A nanobody against a bacterial phosphoglycerate mutase

The site on this enzyme posed a problem of mixed chemistry. It offered small nonpolar side chains and exposed backbone, bordered by arginines and other polar groups. A binder had to cover the nonpolar surface closely while giving up as few favorable contacts with water as possible. The target was the 2,3-diphosphoglycerate-dependent phosphoglycerate mutase from Pseudomonadota, and the binder was a 124-residue nanobody. All structures here were computed, and every statement about binding came from a calculation on the modelled interface, with nothing measured.

Target sequence: MPTRFCLIRHGETAWNAAGRLQGHVDIPLNDVGRAQAKAAARTLATLSFNAIYSSDLARALQTATDASPGLGLDIVATPALRERCLGAFQGLTHAEAQARYPSDYARFRAREPDHAPPGGESLHDFSARIEAAFTSAADQRRGETVLVVTHGGVLDVLRRLATGQGLQAKRDFPLLNAALNWIERRDGRWLLLSWGETAHLEAARDEVFDAMADRTDAS

Starting nanobody: QVQLQESGGGLVQAGGSLRLSCTVSGRTINDLVIGWFRQAAGKGREFVAAMFPSLDETYHTDSVKGRFTISKDSAKNTMYLQMNSLKPEDTAVYYCAHASPFVDFRKPSNYINWGQGTQVTVSS

Co-folded model of the target and the binder:
Amino acid sequence: MPTRFCLIRHGETAWNAAGRLQGHVDIPLNDVGRAQAKAAARTLATLSFNAIYSSDLARALQTATDASPGLGLDIVATPALRERCLGAFQGLTHAEAQARYPSDYARFRAREPDHAPPGGESLHDFSARIEAAFTSAADQRRGETVLVVTHGGVLDVLRRLATGQGLQAKRDFPLLNAALNWIERRDGRWLLLSWGETAHLEAARDEVFDAMADRTDAS
Amino acid sequence: QVQLQESGGGLVQAGGSLRLSCTVSGRTINDLVIGWFRQAAGKGREFVAAMFPSLDETYHTDSVKGRFTISKDSAKNTMYLQMNSLKPEDTAVYYCAHASPFVDFRKPSNYINWGQGTQVTVSS
Repeated sequence: MPTRFCLIRHGETAWNAAGRLQGHVDIPLNDVGRAQAKAAARTLATLSFNAIYSSDLARALQTATDASPGLGLDIVATPALRERCLGAFQGLTHAEAQARYPSDYARFRAREPDHAPPGGESLHDFSARIEAAFTSAADQRRGETVLVVTHGGVLDVLRRLATGQGLQAKRDFPLLNAALNWIERRDGRWLLLSWGETAHLEAARDEVFDAMADRTDAS
Repeated sequence: QVQLQESGGGLVQAGGSLRLSCTVSGRTINDLVIGWFRQAAGKGREFVAAMFPSLDETYHTDSVKGRFTISKDSAKNTMYLQMNSLKPEDTAVYYCAHASPFVDFRKPSNYINWGQGTQVTVSS
């Protein structure tokens, strides 16, 4: 019995728009992010879910709240779904992190699996946290469909799990705010079903589309 | 199969300290949520503290904040509950248990496996 996950990256924040690294800093949605979440709600209302999980960070929980009003399910917030802790990089732009921590930043950009920003998570430790959490959830929810609102780094790890792409490989797939992404756990394997569904965002074009297309900063 | 074993309980005077240990086997604690619960005579199990070890995130019930600290030793696959400034009201059997990270960790019904419990008695 497979477990299916509908994965959503939180809507846009002011720090997404400003190019600031967020990690565990608790930045809320901006107006574009709220519009993105409401646009997702229309599509999500046409689907059936057994559970809703969210990262406990405000930007994710606000997205989950605005995207799920018609689903009749409580949202379970958990720190296990948080973005990668970026330690000393949190609050900095990429340029500021490069200037202040040039060696650490170069290794971060190279996606070296065992390197961590000072005080942060290595990519290896982050990916282990995410894989353990989702494997556990899949085992608990066999035959069910689960909505998960989380972060770009989390989606990056899960896409790579579902396709066999390594952690250090350059990312070649989108991490769009409020897009729908589908994976499943079947017979001990992660499988990709669909990625980057944005029809709901196109329908809400005036406020959502321009802000959504440009963000790539979570990894 | 995850198993948990508490140790470190005992009798202590009010204002004193104890450190409880919860040794886990079968899985790394970094993949789990570990919770401490307590049960006073004639009452249900109540939430005391929990940790998400992979994140070093900790949570405590209000009545123990500032007095109890939950911590880990990943090399020993062991969780600790340091209990300071103990009060007679803290007298209970203390249990450790584990849960999936995708649950409300304050609810005892969400925990999968439990230790046998260790008695803490605080005398005035």

Residues are numbered sequentially along each chain, without an antibody numbering scheme. In the starting model, the binder's CDR2 gathered Phe52, Leu55 and Tyr59 around the target's loop residue Pro79. Binder Ser54 and Leu55 lay against target Arg129, and binder Glu57 formed a salt bridge with target Arg82. CDR3 placed Ser100, Pro101 and Phe102 between the target's strands and the helix carrying Ala133 and Ala137, while Asp31 of CDR1 rested on Ala132 of that helix. This was the first working design, and each mutant was built from and compared with the working design of the moment.

Mutant 1. With P101A and D104N, both in CDR3, predicted binding trailed that of the working design. Binder Pro101 had made a backbone hydrogen bond to target Thr78 and packed against Ala80 and Ala133. Alanine kept the hydrogen bond but lost both packing contacts, whereas position 104 only grazed target Val76 as either Asp or Asn. Loss of the proline ring was the more visible change, though the removal of a charge at 104 could also have contributed. Neither replacement was kept.

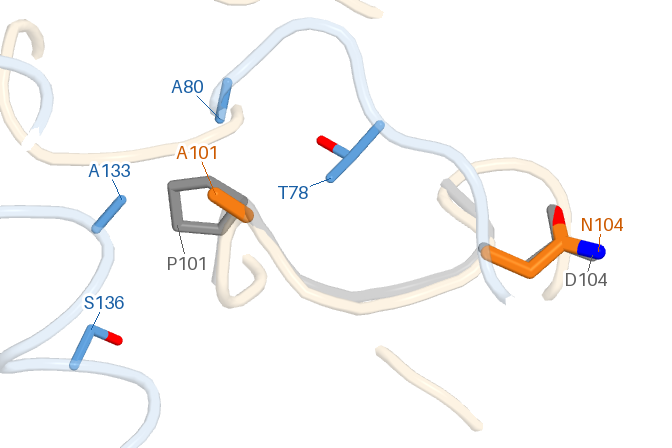
P101A and D104N near target Thr78, Ala80, Ala133 and Ser136, with old side chains in gray, new ones in orange and target residues in blue. These views use one predicted model apiece and draw its polar contacts as dashes; a bond that most other predictions lack is treated as absent in the text.

Mutant 2. After F52V in CDR2, the modelled interface was much less stable. The binder's phenylalanine had covered target Pro79 and Ala80, and with valine no reliable pose emerged. An aromatic ring offers a broad face to such small nonpolar residues, and a short, branched valine probably could not reach far enough to do the same. Phe52 stayed.

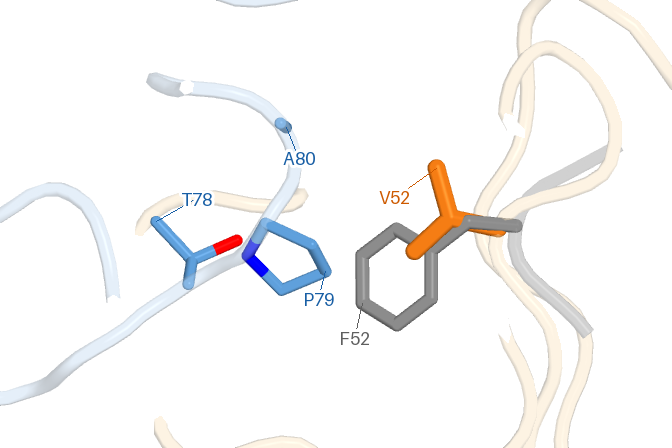
F52V beside target Thr78, Pro79 and Ala80.

Mutant 3. Y59T, also in CDR2, was predicted to disfavor complex formation strongly. Binder Tyr59 had packed against target Pro79, and the threonine mutant could not be placed on the target with confidence. Threonine preserved a hydroxyl but gave up the ring and most of the reach. Proline packs well against aromatic rings, so that pairing may have been what mattered, and Tyr59 was retained.

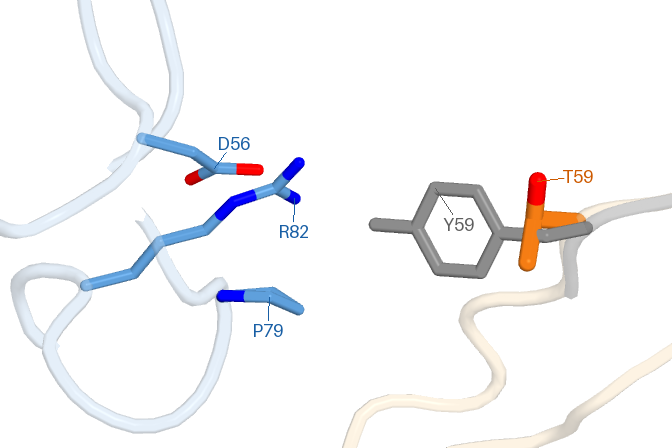
Y59T with target Asp56, Pro79 and Arg82.

Mutant 4. In the model, S54N left the binder about as good at binding the target as before. Asparagine lay against target Arg129 just as the CDR2 serine had, and its amide gained no new partner. Elsewhere, the backbone hydrogen bond from binder Phe102 to target Tyr53 disappeared. Position 54 seemed to have room for a somewhat larger polar group without profiting from it, and the working design did not change.

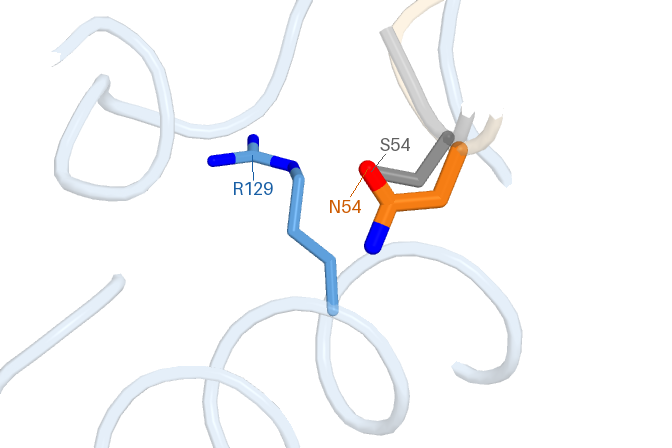
S54N next to target Arg129.

Mutant 5. The sequence containing L55I was predicted to bind far more loosely. Leu55 in the binder's CDR2 had spanned target Pro79 and Arg129, but its isomer gave no dependable pose. Isoleucine is just as large and about as hydrophobic, yet it branches one carbon closer to the backbone. I read this as a demand for leucine's particular shape, either in the gap between those target residues or within the loop itself. Leu55 remained.

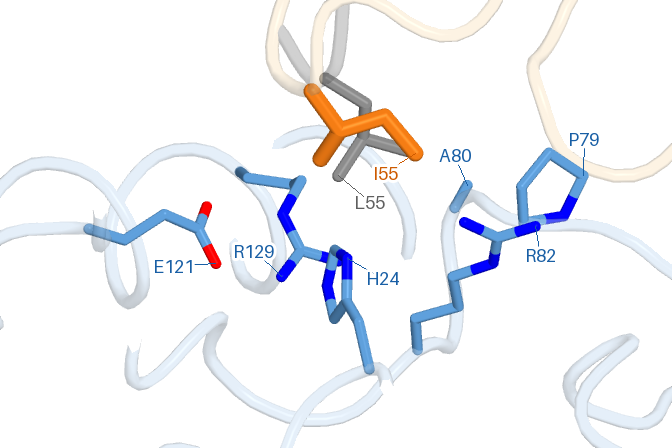
L55I among target His24, Pro79, Ala80, Arg82, Glu121 and Arg129.

Mutant 6. With I112D, late in CDR3, the binder was expected to bind the target better. Neither isoleucine nor aspartate made a persistent contact with the target, and binder Ser54 slipped back to a marginal contact with target Arg129. The contacts therefore did not explain the gain. An effect on the conformation of CDR3 or on overall charge was possible but unproven. This mutant became the working design.

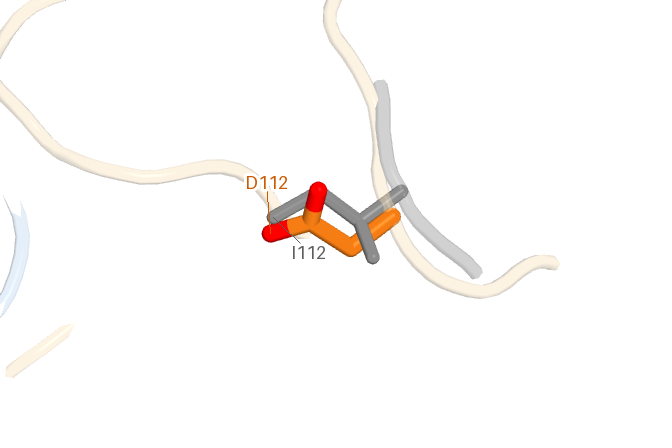
I112D, with no target residue close enough to be drawn.

Mutant 7. Predicted binding by the P101G mutant fell far below that of the working design. Binder Pro101 had hydrogen-bonded through its backbone to target Thr78 and rested on Ala133, while glycine yielded no credible complex. The replacement removed the packing surface and exchanged the most constrained backbone for the most flexible one. Either could have unsettled this part of CDR3, and the proline was kept.

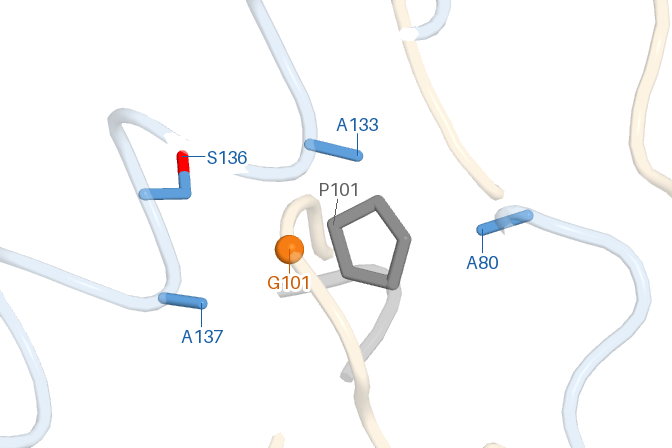
P101G near target Ala80, Ala133, Ser136 and Ala137.

Mutant 8. Y59R in CDR2 together with P101R in CDR3 gave a much less stable interface in the calculation. No trustworthy pose remained to show what became of the binder's contacts with target Pro79, Thr78 and Ala133. Two compact rings had been exchanged for long, positively charged chains, at a site already bordered by target Arg82 and Arg129. Poor fit and charge repulsion were both plausible, and the effect could not be assigned to one position. Both replacements were dropped.

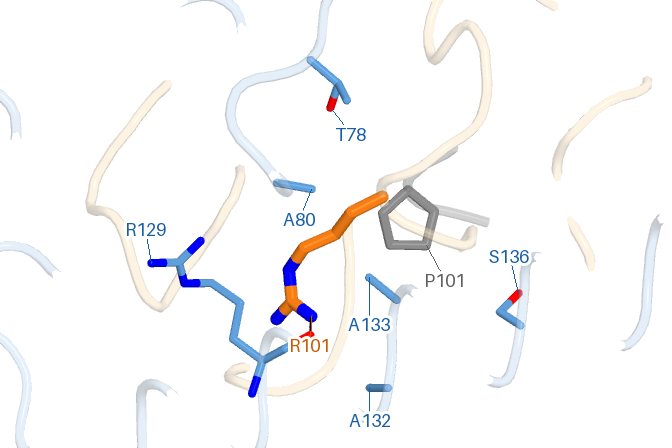
P101R with target Thr78, Ala80, Arg129, Ala132, Ala133 and Ser136.

Mutant 9. S54A in CDR2 combined with S100A in CDR3 was predicted to favor complex formation. Binder Ala54 packed against target Arg129, which the serine had lately only brushed. Ala100 gave up the serine's hydrogen bond to target Ser136 and made just glancing contact with Ser136 and Gln140. Binder Phe102 meanwhile gained contact with target Ala80 and lost its backbone hydrogen bond to Tyr53. A hydroxyl must shed water to enter an interface, and these two may not have repaid that cost, although neither replacement was tested alone. Both entered the working design.

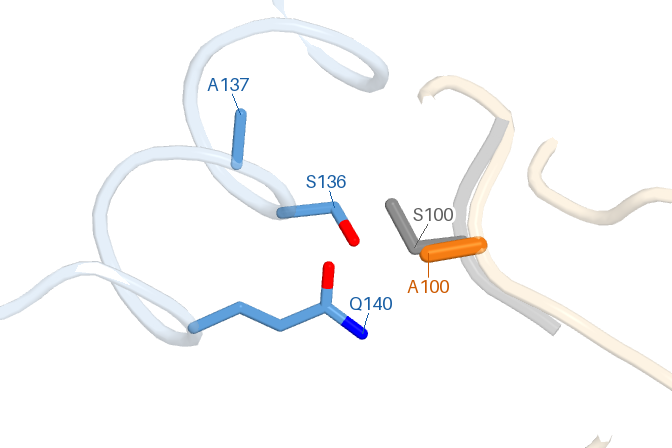
S100A facing target Ser136, Ala137 and Gln140.

Mutant 10. L55G in CDR2 with F102L in CDR3 left the modelled binder much worse at binding the target. Binder Leu55 had bridged target Pro79 and Arg129, and Phe102 had occupied a largely nonpolar pocket lined by target Tyr53, Thr78, Ala80, Leu81, Ala133, Phe134 and Ala137. The double mutant had no convincing pose. It had lost one side chain outright and reduced another, and this result alone could not separate the two effects. The working design stood.

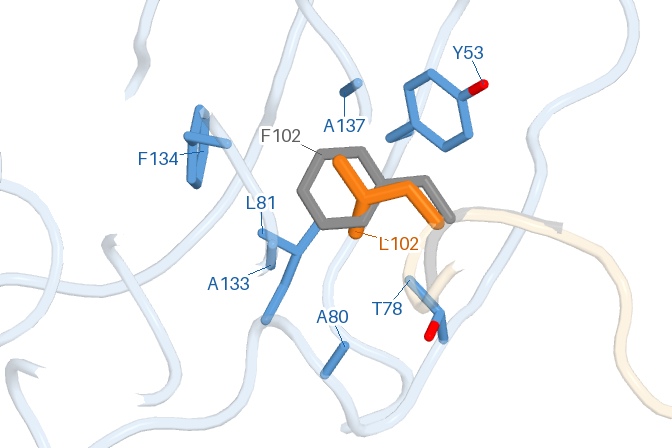
F102L among target Tyr53, Thr78, Ala80, Leu81, Ala133, Phe134 and Ala137.

Mutant 11. The sequence carrying F102V was computed to bind much more loosely. The binder took up a different pose, in which Val102 made none of the phenylalanine's pocket contacts and merely skimmed target Ile75 and Ala77. Valine was probably too short to reach into the pocket, and its branching next to the backbone may have made the fit worse. It was not carried forward.

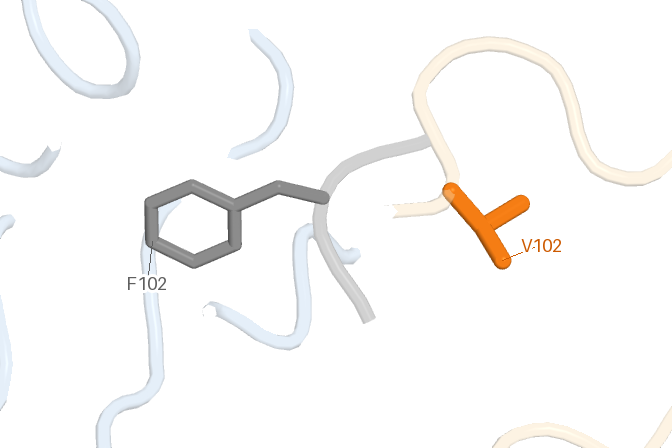
F102V with the two binder models superimposed and no target residue near enough to be drawn.

Mutant 12. With F102L alone, the binder was expected to bind better. Leucine kept the packing against target Tyr53, Leu81, Ala133 and Ala137, gave up Thr78, Ala80 and Phe134, and restored the backbone hydrogen bond to Tyr53. It apparently reached far enough to fill the pocket while letting the backbone settle against the target, so touching more residues was no advantage in itself. The result also pointed to L55G as the damaging replacement in mutant 10. Leu102 joined the working design.

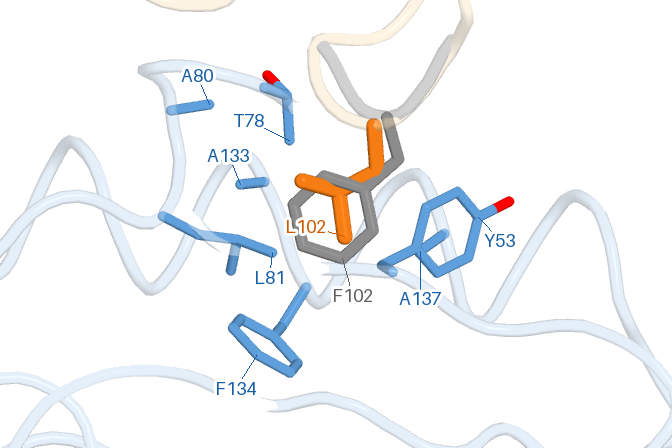
F102L in the pocket formed by target Tyr53, Thr78, Ala80, Leu81, Ala133, Phe134 and Ala137.

Mutant 13. With P101I and L102I, predicted binding dropped well behind that of the working design. These neighboring CDR3 residues had supplied backbone hydrogen bonds to target Thr78 and Tyr53, along with the packing around Ala133, and the mutant could not be positioned reliably. Two consecutive beta-branched residues may have distorted the loop despite keeping it hydrophobic. Their separate contributions were unresolved, and neither was adopted.

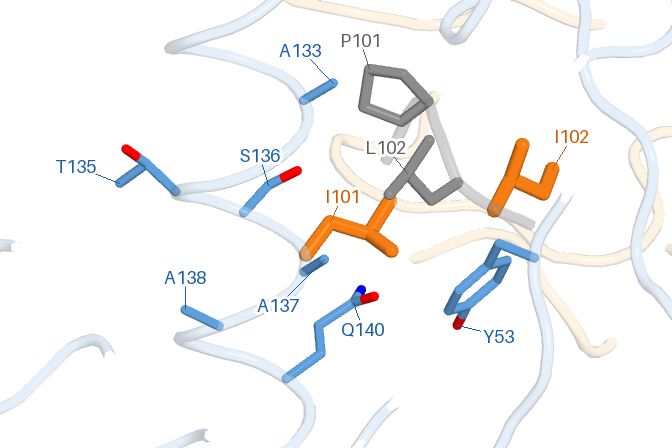
P101I and L102I laid onto the working design's pose, near target Tyr53, Ala133, Ser136, Ala137 and Gln140.

Mutant 14. After P101V, the modelled interface was far less stable. Binder Pro101 had again been engaged with target Thr78 and Ala133, and valine gave no well-defined complex. Since valine is nonpolar and close to proline in size, hydrophobic bulk alone seemed insufficient. Taken with the glycine and alanine mutants, this suggested that the ring both fitted the surface and held the backbone in a useful conformation. Pro101 stayed.

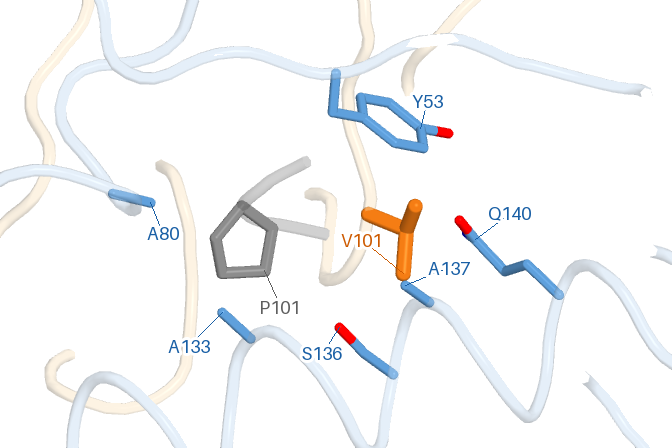
P101V laid onto the working design's pose, near target Tyr53, Ala80, Ala133, Ser136, Ala137 and Gln140.

Mutant 15. L55E was predicted to disfavor complex formation heavily. The glutamate kept the leucine's packing against target Pro79 and Arg129, added Ala80, and formed a salt bridge with Arg129. Binder Glu57 also gained contact with Pro79. On contacts alone one would have expected an improvement. The cost of partly burying a carboxylate, with target Glu121 nearby, may have outweighed the new ion pair. Leu55 was retained.

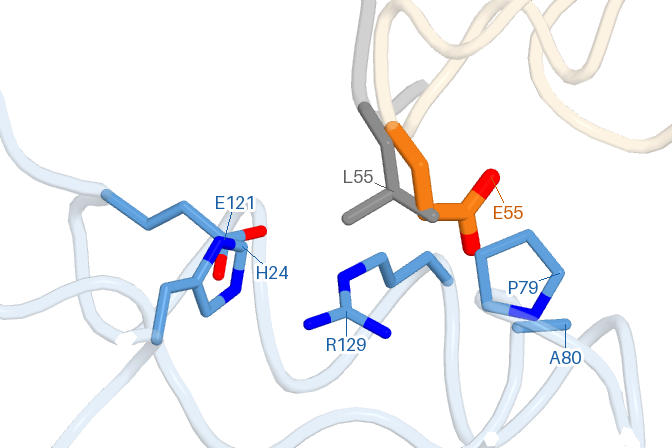
L55E with target His24, Pro79, Ala80, Glu121 and Arg129.

Mutant 16. In the model, A100L with L102D left the binder far worse at binding the target, and no secure pose was found. Binder Ala100 had sat lightly against target Ser136 and Gln140, where a leucine might have been crowded. Aspartate at 102 offered a short, charged group to the nonpolar pocket that leucine had filled. Either replacement could have been responsible, and both were discarded.

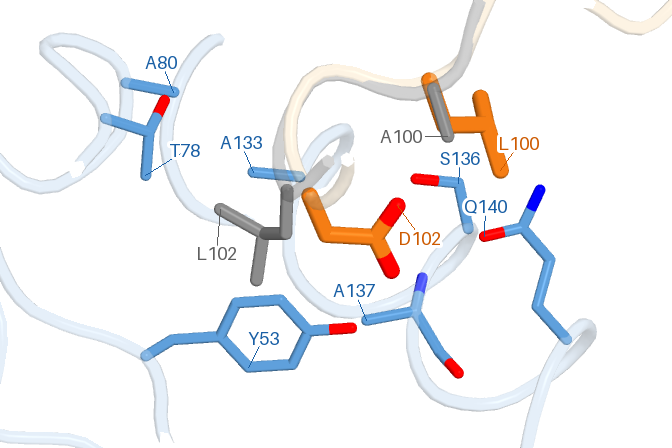
A100L and L102D laid onto the working design's pose, near target Tyr53, Thr78, Ala80, Ala133, Ser136, Ala137 and Gln140.

The best design overall was mutant 12, which differed from the start by S54A, S100A, F102L and I112D. It was predicted to bind far better than the starting nanobody, and its interface was modelled with confidence.

Final nanobody: QVQLQESGGGLVQAGGSLRLSCTVSGRTINDLVIGWFRQAAGKGREFVAAMFPALDETYHTDSVKGRFTISKDSAKNTMYLQMNSLKPEDTAVYYCAHAAPLVDFRKPSNYDNWGQGTQVTVSS

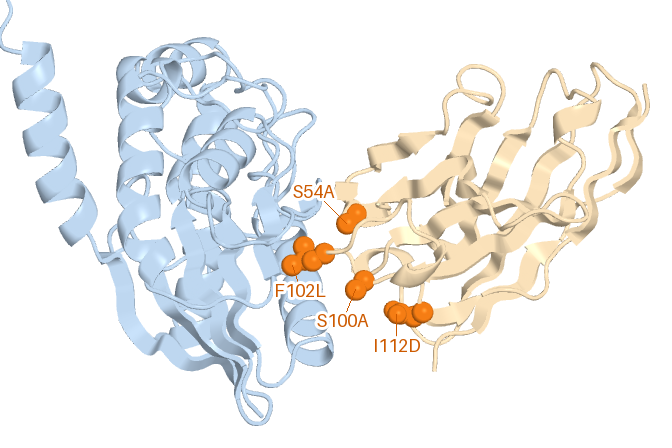
The whole final complex, with the target in pale blue, the binder in pale orange and the side chains that differ from the start as orange spheres.

The predictions favored a binder that fitted two neighboring patches by shape. Around target Pro79, they favored aromatic rings at binder positions 52 and 59, and a leucine at 55 reaching across to Arg129. Between the target's strands and helix, they favored proline at 101 and a nonpolar side chain at 102 long enough to enter the pocket, with leucine ahead of phenylalanine. The backbone of these two residues hydrogen-bonded to target Thr78 and Tyr53. Alanines at 54 and 100 were preferred as a pair, and Asp112 helped without steady contact. Binder Glu57 paired with target Arg82 and Asp31 rested on Ala132, but neither was ever varied.

The changes to avoid, according to the same predictions, were shortening the aromatic side chains of CDR2, replacing Pro101, and putting beta-branched residues at 55 or 102. Every mutant that brought a charge into the nonpolar contacts also fared poorly in the models, even when that charge found a salt-bridge partner.